# Fitting a minibinder to glucosamine-6-phosphate deaminase

How does a small protein grip a surface that water already suits? This site on glucosamine-6-phosphate deaminase mixes arginines, acidic side chains and exposed backbone with a modest nonpolar patch of phenylalanine, alanine and proline. A binder has to cover that patch while compensating each polar group for the water it displaces.

The target's sequence is: MRVVILPNAEAVARFGADLVVEQLHTRPDSVLGLATGSTPVALYKRLVQACRTGRVSFSRARTFNLDEYLGLERCHPQSYHQYMRHHLFAHIDIPPEHTALPAGDTEDAFAACEDYERRIRASGGIDLQLLGIGRNGHIGFNEPTSSLGSRTRIKTLTQATIDDNARFYKDDECQPHMAITMGIGTILEARRILLLATGPAKAKAVSRMIEGPLGAFCPASALQLHPDTIVAIDQAAASNLVHGDFYQHVEKEHQQLLGRTGRHSAPLSLPTTKQ

The starting design, a helical minibinder of 94 residues, is: GLEDLAEKIVELFKEGKSDALDEVRKLIKEFFPDIEEDVLKREMYRLRYIYTEFRGGYMSEKELRDYLEEALEDLEEVVEEQKEERKKKKKKKR

Co-folded model of the target and the binder:
Amino acid sequence: MRVVILPNAEAVARFGADLVVEQLHTRPDSVLGLATGSTPVALYKRLVQACRTGRVSFSRARTFNLDEYLGLERCHPQSYHQYMRHHLFAHIDIPPEHTALPAGDTEDAFAACEDYERRIRASGGIDLQLLGIGRNGHIGFNEPTSSLGSRTRIKTLTQATIDDNARFYKDDECQPHMAITMGIGTILEARRILLLATGPAKAKAVSRMIEGPLGAFCPASALQLHPDTIVAIDQAAASNLVHGDFYQHVEKEHQQLLGRTGRHSAPLSLPTTKQ
Amino acid sequence: GLEDLAEKIVELFKEGKSDALDEVRKLIKEFFPDIEEDVLKREMYRLRYIYTEFRGGYMSEKELRDYLEEALEDLEEVVEEQKEERKKKKKKKR
């Protein structure tokens, strides 16, 4: 894992947005794995601004979201389809047919899971997977005890999630109790992973993911198996790390190797250039 | 002004003819005659996304009007920024 400790949440969002921009500059037809939740909102705002000013183009990109609620209409304000329209897709130059979320409004959720896996594979696979992390170490809807080899499948929402979301539904609405989510195995197939975490509430989960044992009780710990994972975190989210000074030392040496501006995503062939 | 342009786009999207986006492109070029092709192309991608959402029944007419109001104001700012950049280039060449 490349552990990047940054001063604050704004710096985390900037780092993540710059990485996405560099990915699209290197490969304009990149396949991006996208997330919802509160953490990526600031990153998406920066991407929108970059696109508005012509610094980046999404016109050849493709996207796949981690998850979507099962049984929720696509137009519902709480759907992840609406989240993505509101925060990103309506504000950048991506063709609508290049965007994808799991089909939450399907009559056959098992077929929808298989179809989503097939569509990812047909795209050539995900080049850059964006992730957040839950307080309990979950990624997507892969809650503790999820199989670390799991594929895209139906997951039951935790009672805590159902209770937290209840305020967004009228008394005559059916609140979703299930979602379709990319499995941990599916996530690990991405060529590169970018995980974002900010704030003190994430500090325990971040330390378990990076420094803790690999295991199903912390689903994010599976990222220890991935050959190209970047963890971008603020000081508060890093506050439980035992080896923070080592990570900062490694990142400083990495930035010097990348030629001082740090904007290139292409690997250097040899570490013989020093400044 | 921009409200009139937005209303014309709303009416084209409500009609849903096969040339709706072509007509919107013409309206934008008429309103912003100096718009650069790359800026127009990016705007048309965003408008195509919204058209698809509106025609698919995933966006109300009110939501469409609110989106267009903000999007056209943002487009006007981008066009003005390009004009200022052109002026700077002219001064540099003198």

Every structure and every verdict on binding here comes from computation, not measurement. Each design is made from the best one so far, the incumbent, and compared with it.

## Lysine in place of Tyr45, phenylalanine in place of Glu53

On the binder's third helix, Tyr45 rests against the target's Ser59, Asp93 and Pro95. Glu53 forms salt bridges with target Arg74 and Arg85 and a hydrogen bond with His81. Consider lysine at 45 and phenylalanine at 53: do they raise, lower or preserve predicted binding?

They lower it sharply, and no reliable bound structure emerges. Losing an acid between two arginines is a plausible cause, though the lysine may share the blame.

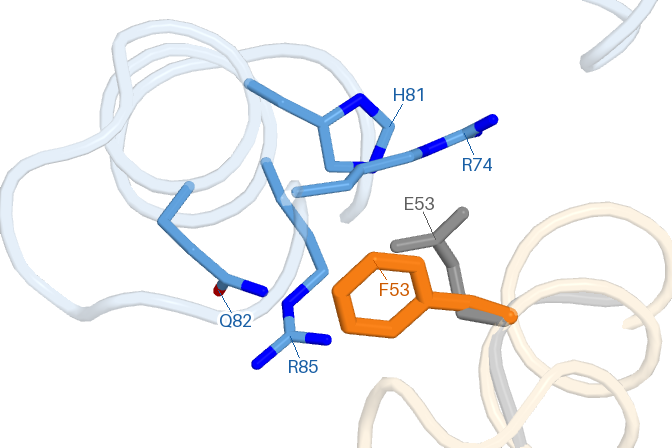
Phenylalanine in place of Glu53, overlaid on the earlier pose near target Arg74, His81 and Arg85, with the old side chain gray, the new one orange and target residues blue. The close-ups each come from a single predicted structure, whose polar contacts are dashed; the description keeps to bonds found in a majority of the models.

## Asparagine in place of Tyr49

The binder's Tyr49, also on helix 3, lies against target Arg85, Phe89, Ala90 and Pro96. Is asparagine here predicted to strengthen or weaken binding?

It is predicted to weaken it greatly, leaving the binder's placement uncertain. A short polar amide probably cannot cover the nonpolar patch as an aromatic ring does.

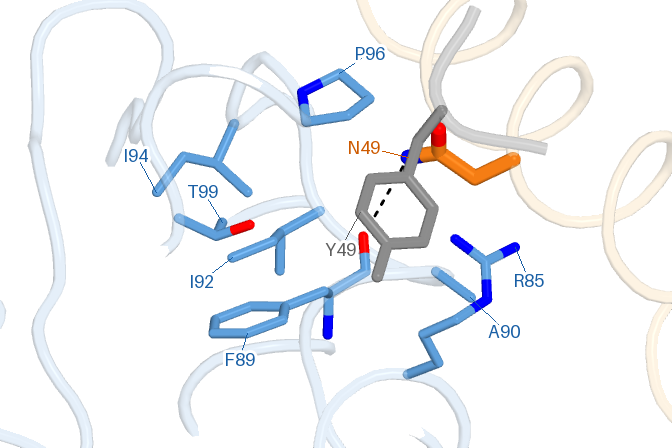
Asparagine in place of Tyr49, with target Arg85, Phe89, Ala90 and Pro96.

## Alanine in place of Glu53, glycine in place of Glu63

The binder's Glu53 and its helix 4 residue Glu63 both pair with target Arg85, and Glu53 also reaches Arg74 and His81. Is a version with alanine at 53 and glycine at 63 a better binder than the incumbent?

No, it is predicted to be far poorer, with no convincing complex. The lost salt bridges are the likely reason, although glycine may also destabilize its helix.

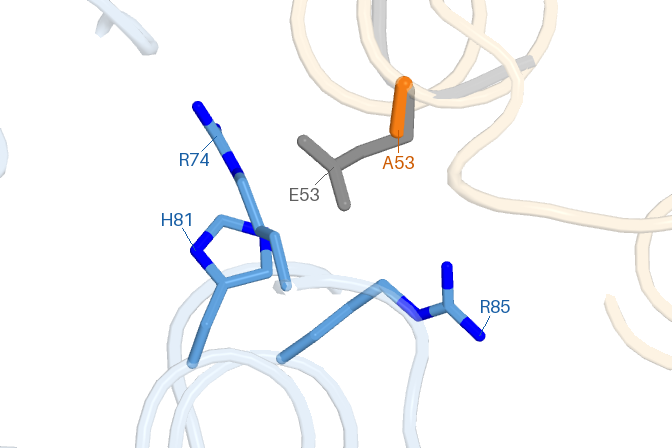
Alanine in place of Glu53, overlaid on the earlier pose near target Arg74, His81 and Arg85.

## Lysine in place of Arg42

Arg42, on binder helix 3, hydrogen-bonds to the backbone of target Cys51 and leans on Asp93. Does a design with lysine here hold the target more tightly?

Seemingly not: its modelled grip loosens drastically, and no clear binding arrangement remains. Since lysine keeps the positive charge, arginine's reach and its flat, hydrogen-bonding guanidinium group appear to matter.

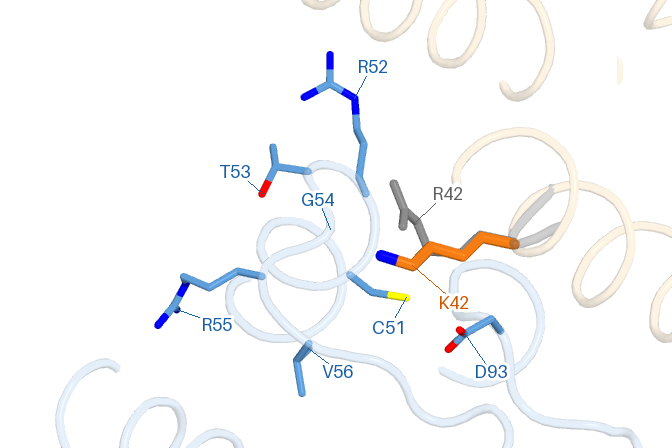
Lysine in place of Arg42, overlaid on the earlier pose near target Cys51, Gly54 and Asp93.

## Lysine in place of Arg46, asparagine in place of Glu53

Along binder helix 3, Arg46 touches target His91 and Ile92, while Glu53 bridges target Arg74 and Arg85. Would you expect lysine at 46 and asparagine at 53 to help the binder engage?

No, they should hinder it badly, and the prediction offers no dependable contacts. Neutral asparagine cannot replace the salt bridges, but that loss cannot be separated from the change at 46.

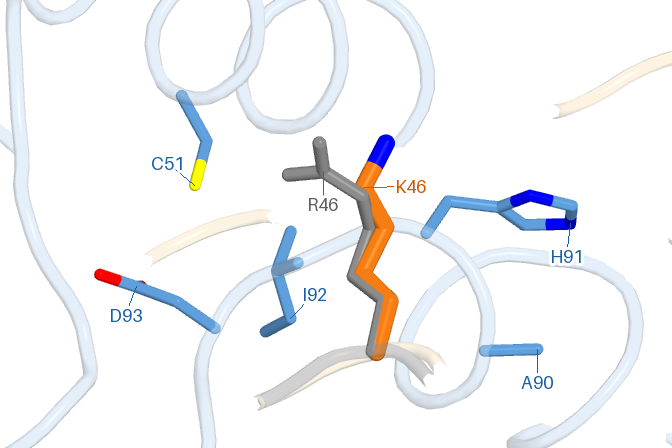
Lysine in place of Arg46, overlaid on the earlier pose near target Ala90, His91 and Ile92.

## Histidine in place of Arg42, tryptophan in place of Glu77

The binder's Arg42 meets target Cys51 and Asp93, and Glu77, on binder helix 4, pairs with target Arg52. Do histidine at 42 and tryptophan at 77 reduce predicted affinity?

Yes, they reduce it, and the bound geometry becomes doubtful. Histidine may be too short to reach the target backbone, and tryptophan gives up a charge pair. Either could be responsible.

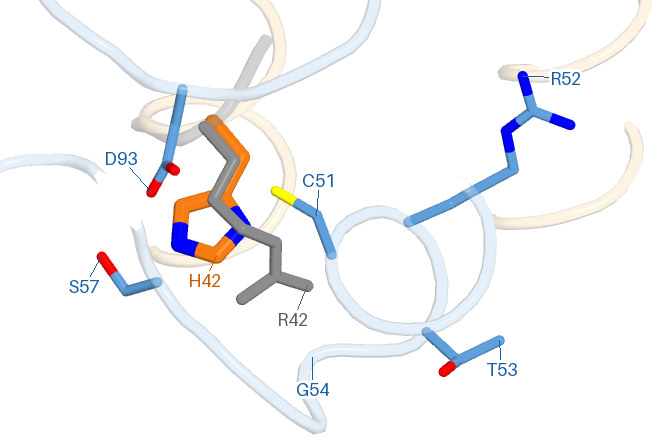
Histidine in place of Arg42, with target Cys51, Arg52 and Asp93.

## Glutamate in place of Tyr49, glutamine in place of Glu81

The binder's Tyr49 covers the patch around target Phe89, whereas Glu81, on binder helix 4, has no steady partner in the incumbent. With glutamate at 49 and glutamine at 81, does computed binding rise, fall or hold?

It falls steeply, with no trustworthy structure to inspect. A charge on the nonpolar patch is the likelier culprit, given that replacing Tyr49 alone is already costly.

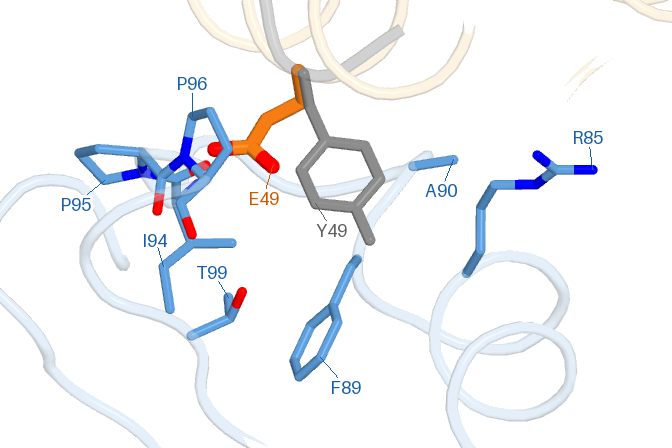
Glutamate in place of Tyr49, overlaid on the earlier pose near target Arg85, Phe89 and Pro96.

## Asparagine in place of Tyr45

The incumbent is still the starting design, whose Tyr45 spans target Ser59, Asp93 and Pro95. Is asparagine here predicted to strengthen or weaken binding?

It is predicted to strengthen it greatly, and this design becomes the incumbent. Asn45 touches only the target's Asp93, so added contacts do not explain the gain. Perhaps the bulky ring keeps the rest of the helix from settling.

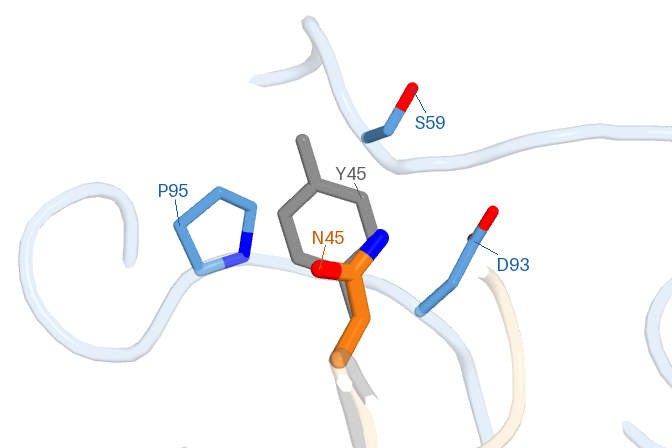
Asparagine in place of Tyr45, with target Ser59, Asp93 and Pro95.

## Glutamate in place of Asp22

Asp22, on binder helix 2, makes no lasting contact with the target. Does glutamate here make a better binder than the incumbent?

No, the two are predicted to be on par, so aspartate stays. The longer acid keeps the same charge and likewise finds no partner on the target.

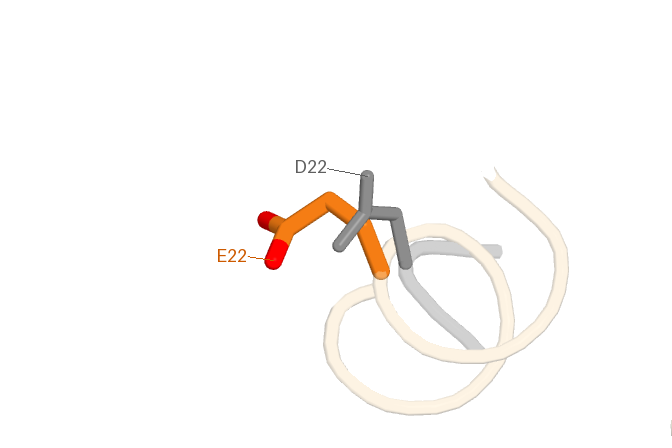
Glutamate in place of Asp22, with no target residue close enough to draw.

## Tyrosines in place of Glu43 and Arg48

On binder helix 3, Glu43 has no regular target contact, while Arg48 lies against target Pro96 and forms a salt bridge with Glu97. Does a design with tyrosine at both positions hold on more tightly?

Seemingly yes: its predicted grip is far tighter, making it the incumbent. Tyr43 hydrogen-bonds to the backbone of target Arg52, and Tyr48 rests on target Pro96 while hydrogen-bonding to Glu97. Aromatic rings often sit well on proline, but neither change can be credited alone.

Other contacts shift too. The binder's Arg42 settles against target Cys51 and Gly54, and its Tyr67 moves a hydrogen bond from target Ala90 to Arg85. Binder Ile50 leaves Ala90, and binder Glu53 loses its bridge to Arg85.

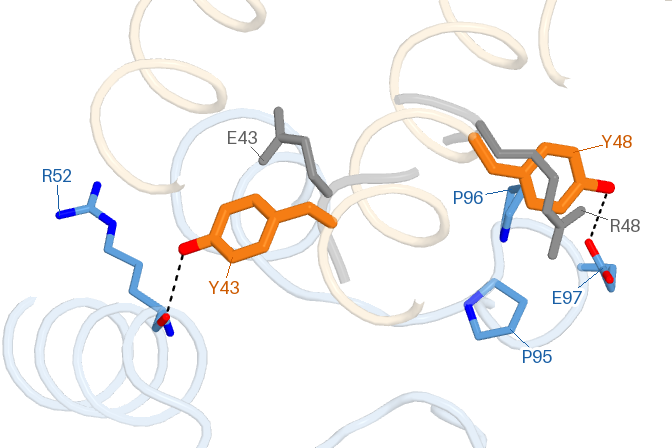
Tyrosines in place of Glu43 and Arg48, with target Arg52, Pro95, Pro96 and Glu97.

## Proline in place of Ser60, aspartate in place of Glu70

Ser60 sits in a binder loop without a steady target contact, and Glu70, on helix 4, hydrogen-bonds to target His91. Would you expect proline at 60 and aspartate at 70 to help engagement?

Yes, they are predicted to help, and both carry forward. Pro60 still has no target partner, and Asp70 only grazes His91. Elsewhere, binder Glu53 regains its bridge to target Arg85, and binder Val78 meets target Arg52. Proline might stiffen the loop, but the new residues' own contacts do not explain the gain.

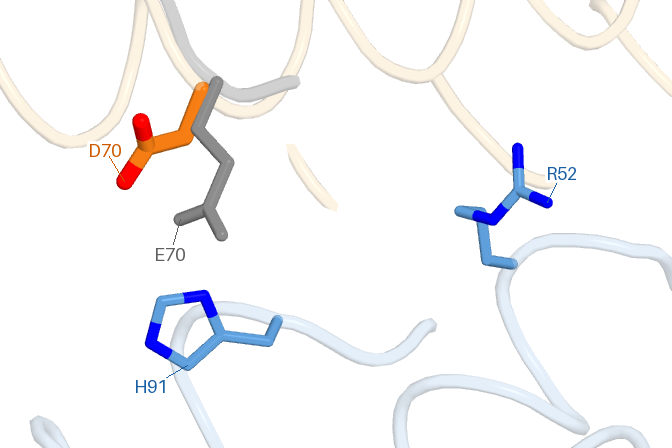
Aspartate in place of Glu70, with target Arg52 and His91.

## Valine in place of Thr52, arginine in place of Lys87

The binder's Thr52, on helix 3, touches target Pro96, while its Lys87, on helix 4, makes no consistent contact. Do valine at 52 and arginine at 87 reduce the expected affinity?

Yes, severely, and the binder can no longer be placed with confidence. Valine is about threonine's size, so the missing hydroxyl may matter, though an effect from Arg87 cannot be excluded.

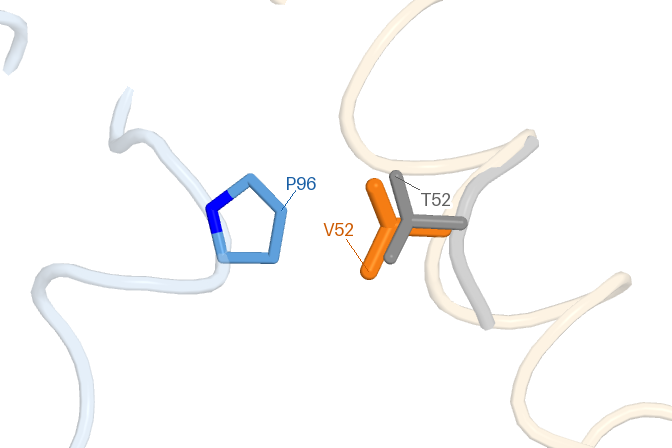
Valine in place of Thr52, overlaid on the earlier pose near target Pro96.

## Glycine in place of Asn45, arginine in place of Lys83

The binder's Asn45 contacts target Asp93, and its Lys83, on helix 4, has no stable partner. Consider glycine at 45 and arginine at 83: do they raise, lower or preserve predicted binding?

They roughly preserve it, so the incumbent stays. Gly45 hardly reaches Asp93, and Arg83 remains unengaged. Binder Tyr48 picks up target Pro95, while binder Arg46 loses a hydrogen bond to target Ala90 and binder Val78 leaves target Arg52. That glycine is tolerated suggests asparagine's benefit comes mostly from removing the ring.

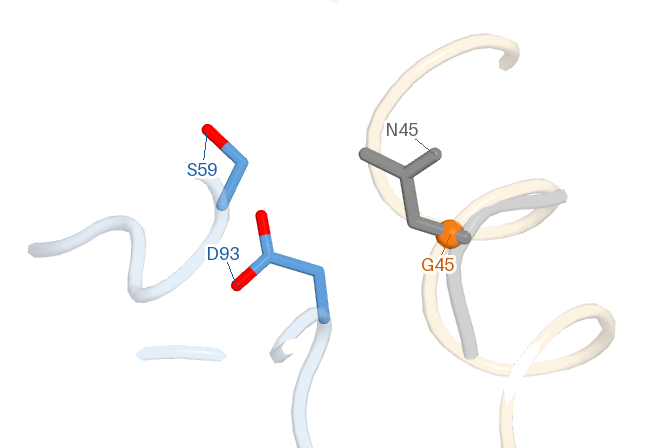
Glycine in place of Asn45, with target Ser59 and Asp93.

## Valine in place of Tyr49, glutamine in place of Thr52

The binder's Tyr49 and Thr52 both meet target Pro96, with the tyrosine also covering Arg85, Phe89 and Ala90. Are valine at 49 and glutamine at 52 predicted to strengthen or weaken binding?

They are predicted to weaken it greatly, and no credible complex forms. Valine is nonpolar but probably too small to replace the ring, and glutamine may fit poorly beside the proline.

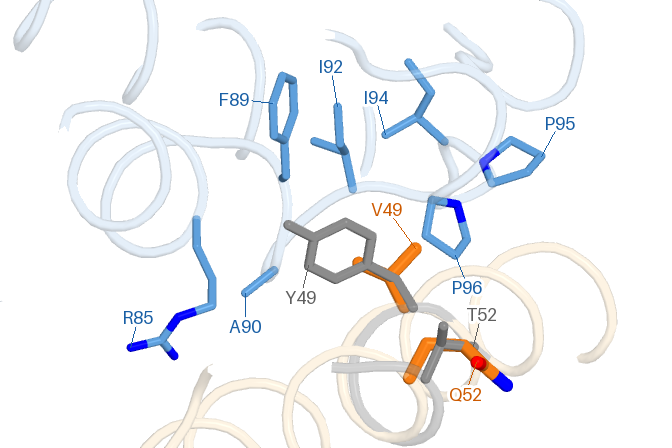
Valine in place of Tyr49 and glutamine in place of Thr52, with target Arg85, Phe89, Ala90 and Pro96.

## Serine in place of Val39, proline in place of Glu61

Neither Val39, on binder helix 3, nor Glu61, at the start of helix 4, touches the target consistently. Is a version with serine at 39 and proline at 61 the better binder?

No, predicted binding is about level, and neither change is kept. Both new residues stay off the interface, while binder Glu53 gains contact with target His81 and loses its bridge to Arg74.

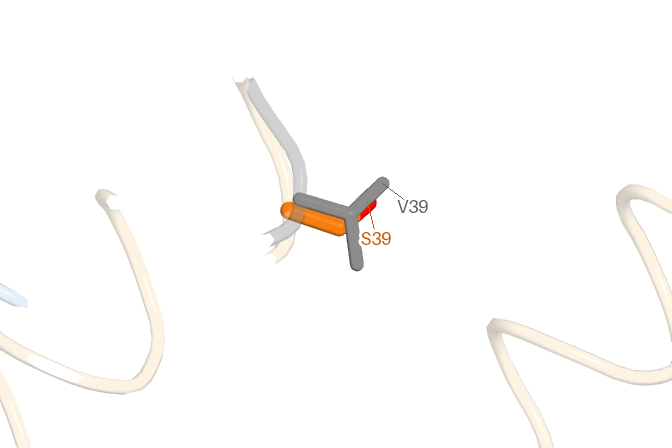
Serine in place of Val39, with no target residue close enough to draw.

## What this target wants from a binder

The best design carries asparagine in place of Tyr45, tyrosines in place of Glu43 and Arg48, proline in place of Ser60 and aspartate in place of Glu70. Its interface is confidently modelled, and it is predicted to bind far better than the start.

Its sequence is: GLEDLAEKIVELFKEGKSDALDEVRKLIKEFFPDIEEDVLKRYMNRLYYIYTEFRGGYMPEKELRDYLEDALEDLEEVVEEQKEERKKKKKKKR

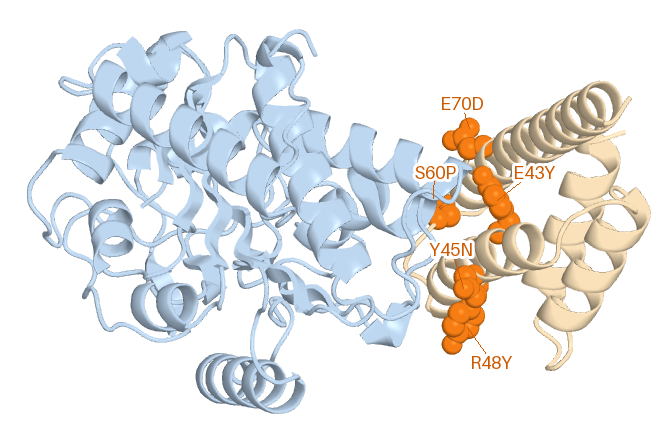
The whole final complex, with the target pale blue, the binder pale orange and side chains that differ from the start as orange spheres.

The predictions favor a binder with tyrosine at 49, covering target Phe89, Ala90 and Pro96, and arginine at 42, bonding to the backbone of target Cys51 and Arg52. At binder position 45, they favor a small side chain. Single changes support all three preferences.

With evidence only from paired changes, they also favor binder tyrosines at 43 and 48, threonine at 52, arginine at 46, and proline at 60 together with aspartate at 70. The target's arginines are best met with acids: binder Glu53 and Glu63 serve the Arg74 and Arg85 region, while binder Glu77 and, in the final model, Glu81 pair with Arg52.

The changes to avoid, by these predictions, are shrinking or charging the binder's Tyr49, treating lysine as a substitute for its Arg42, restoring a bulky ring at 45, and removing the acids that face the target's arginines.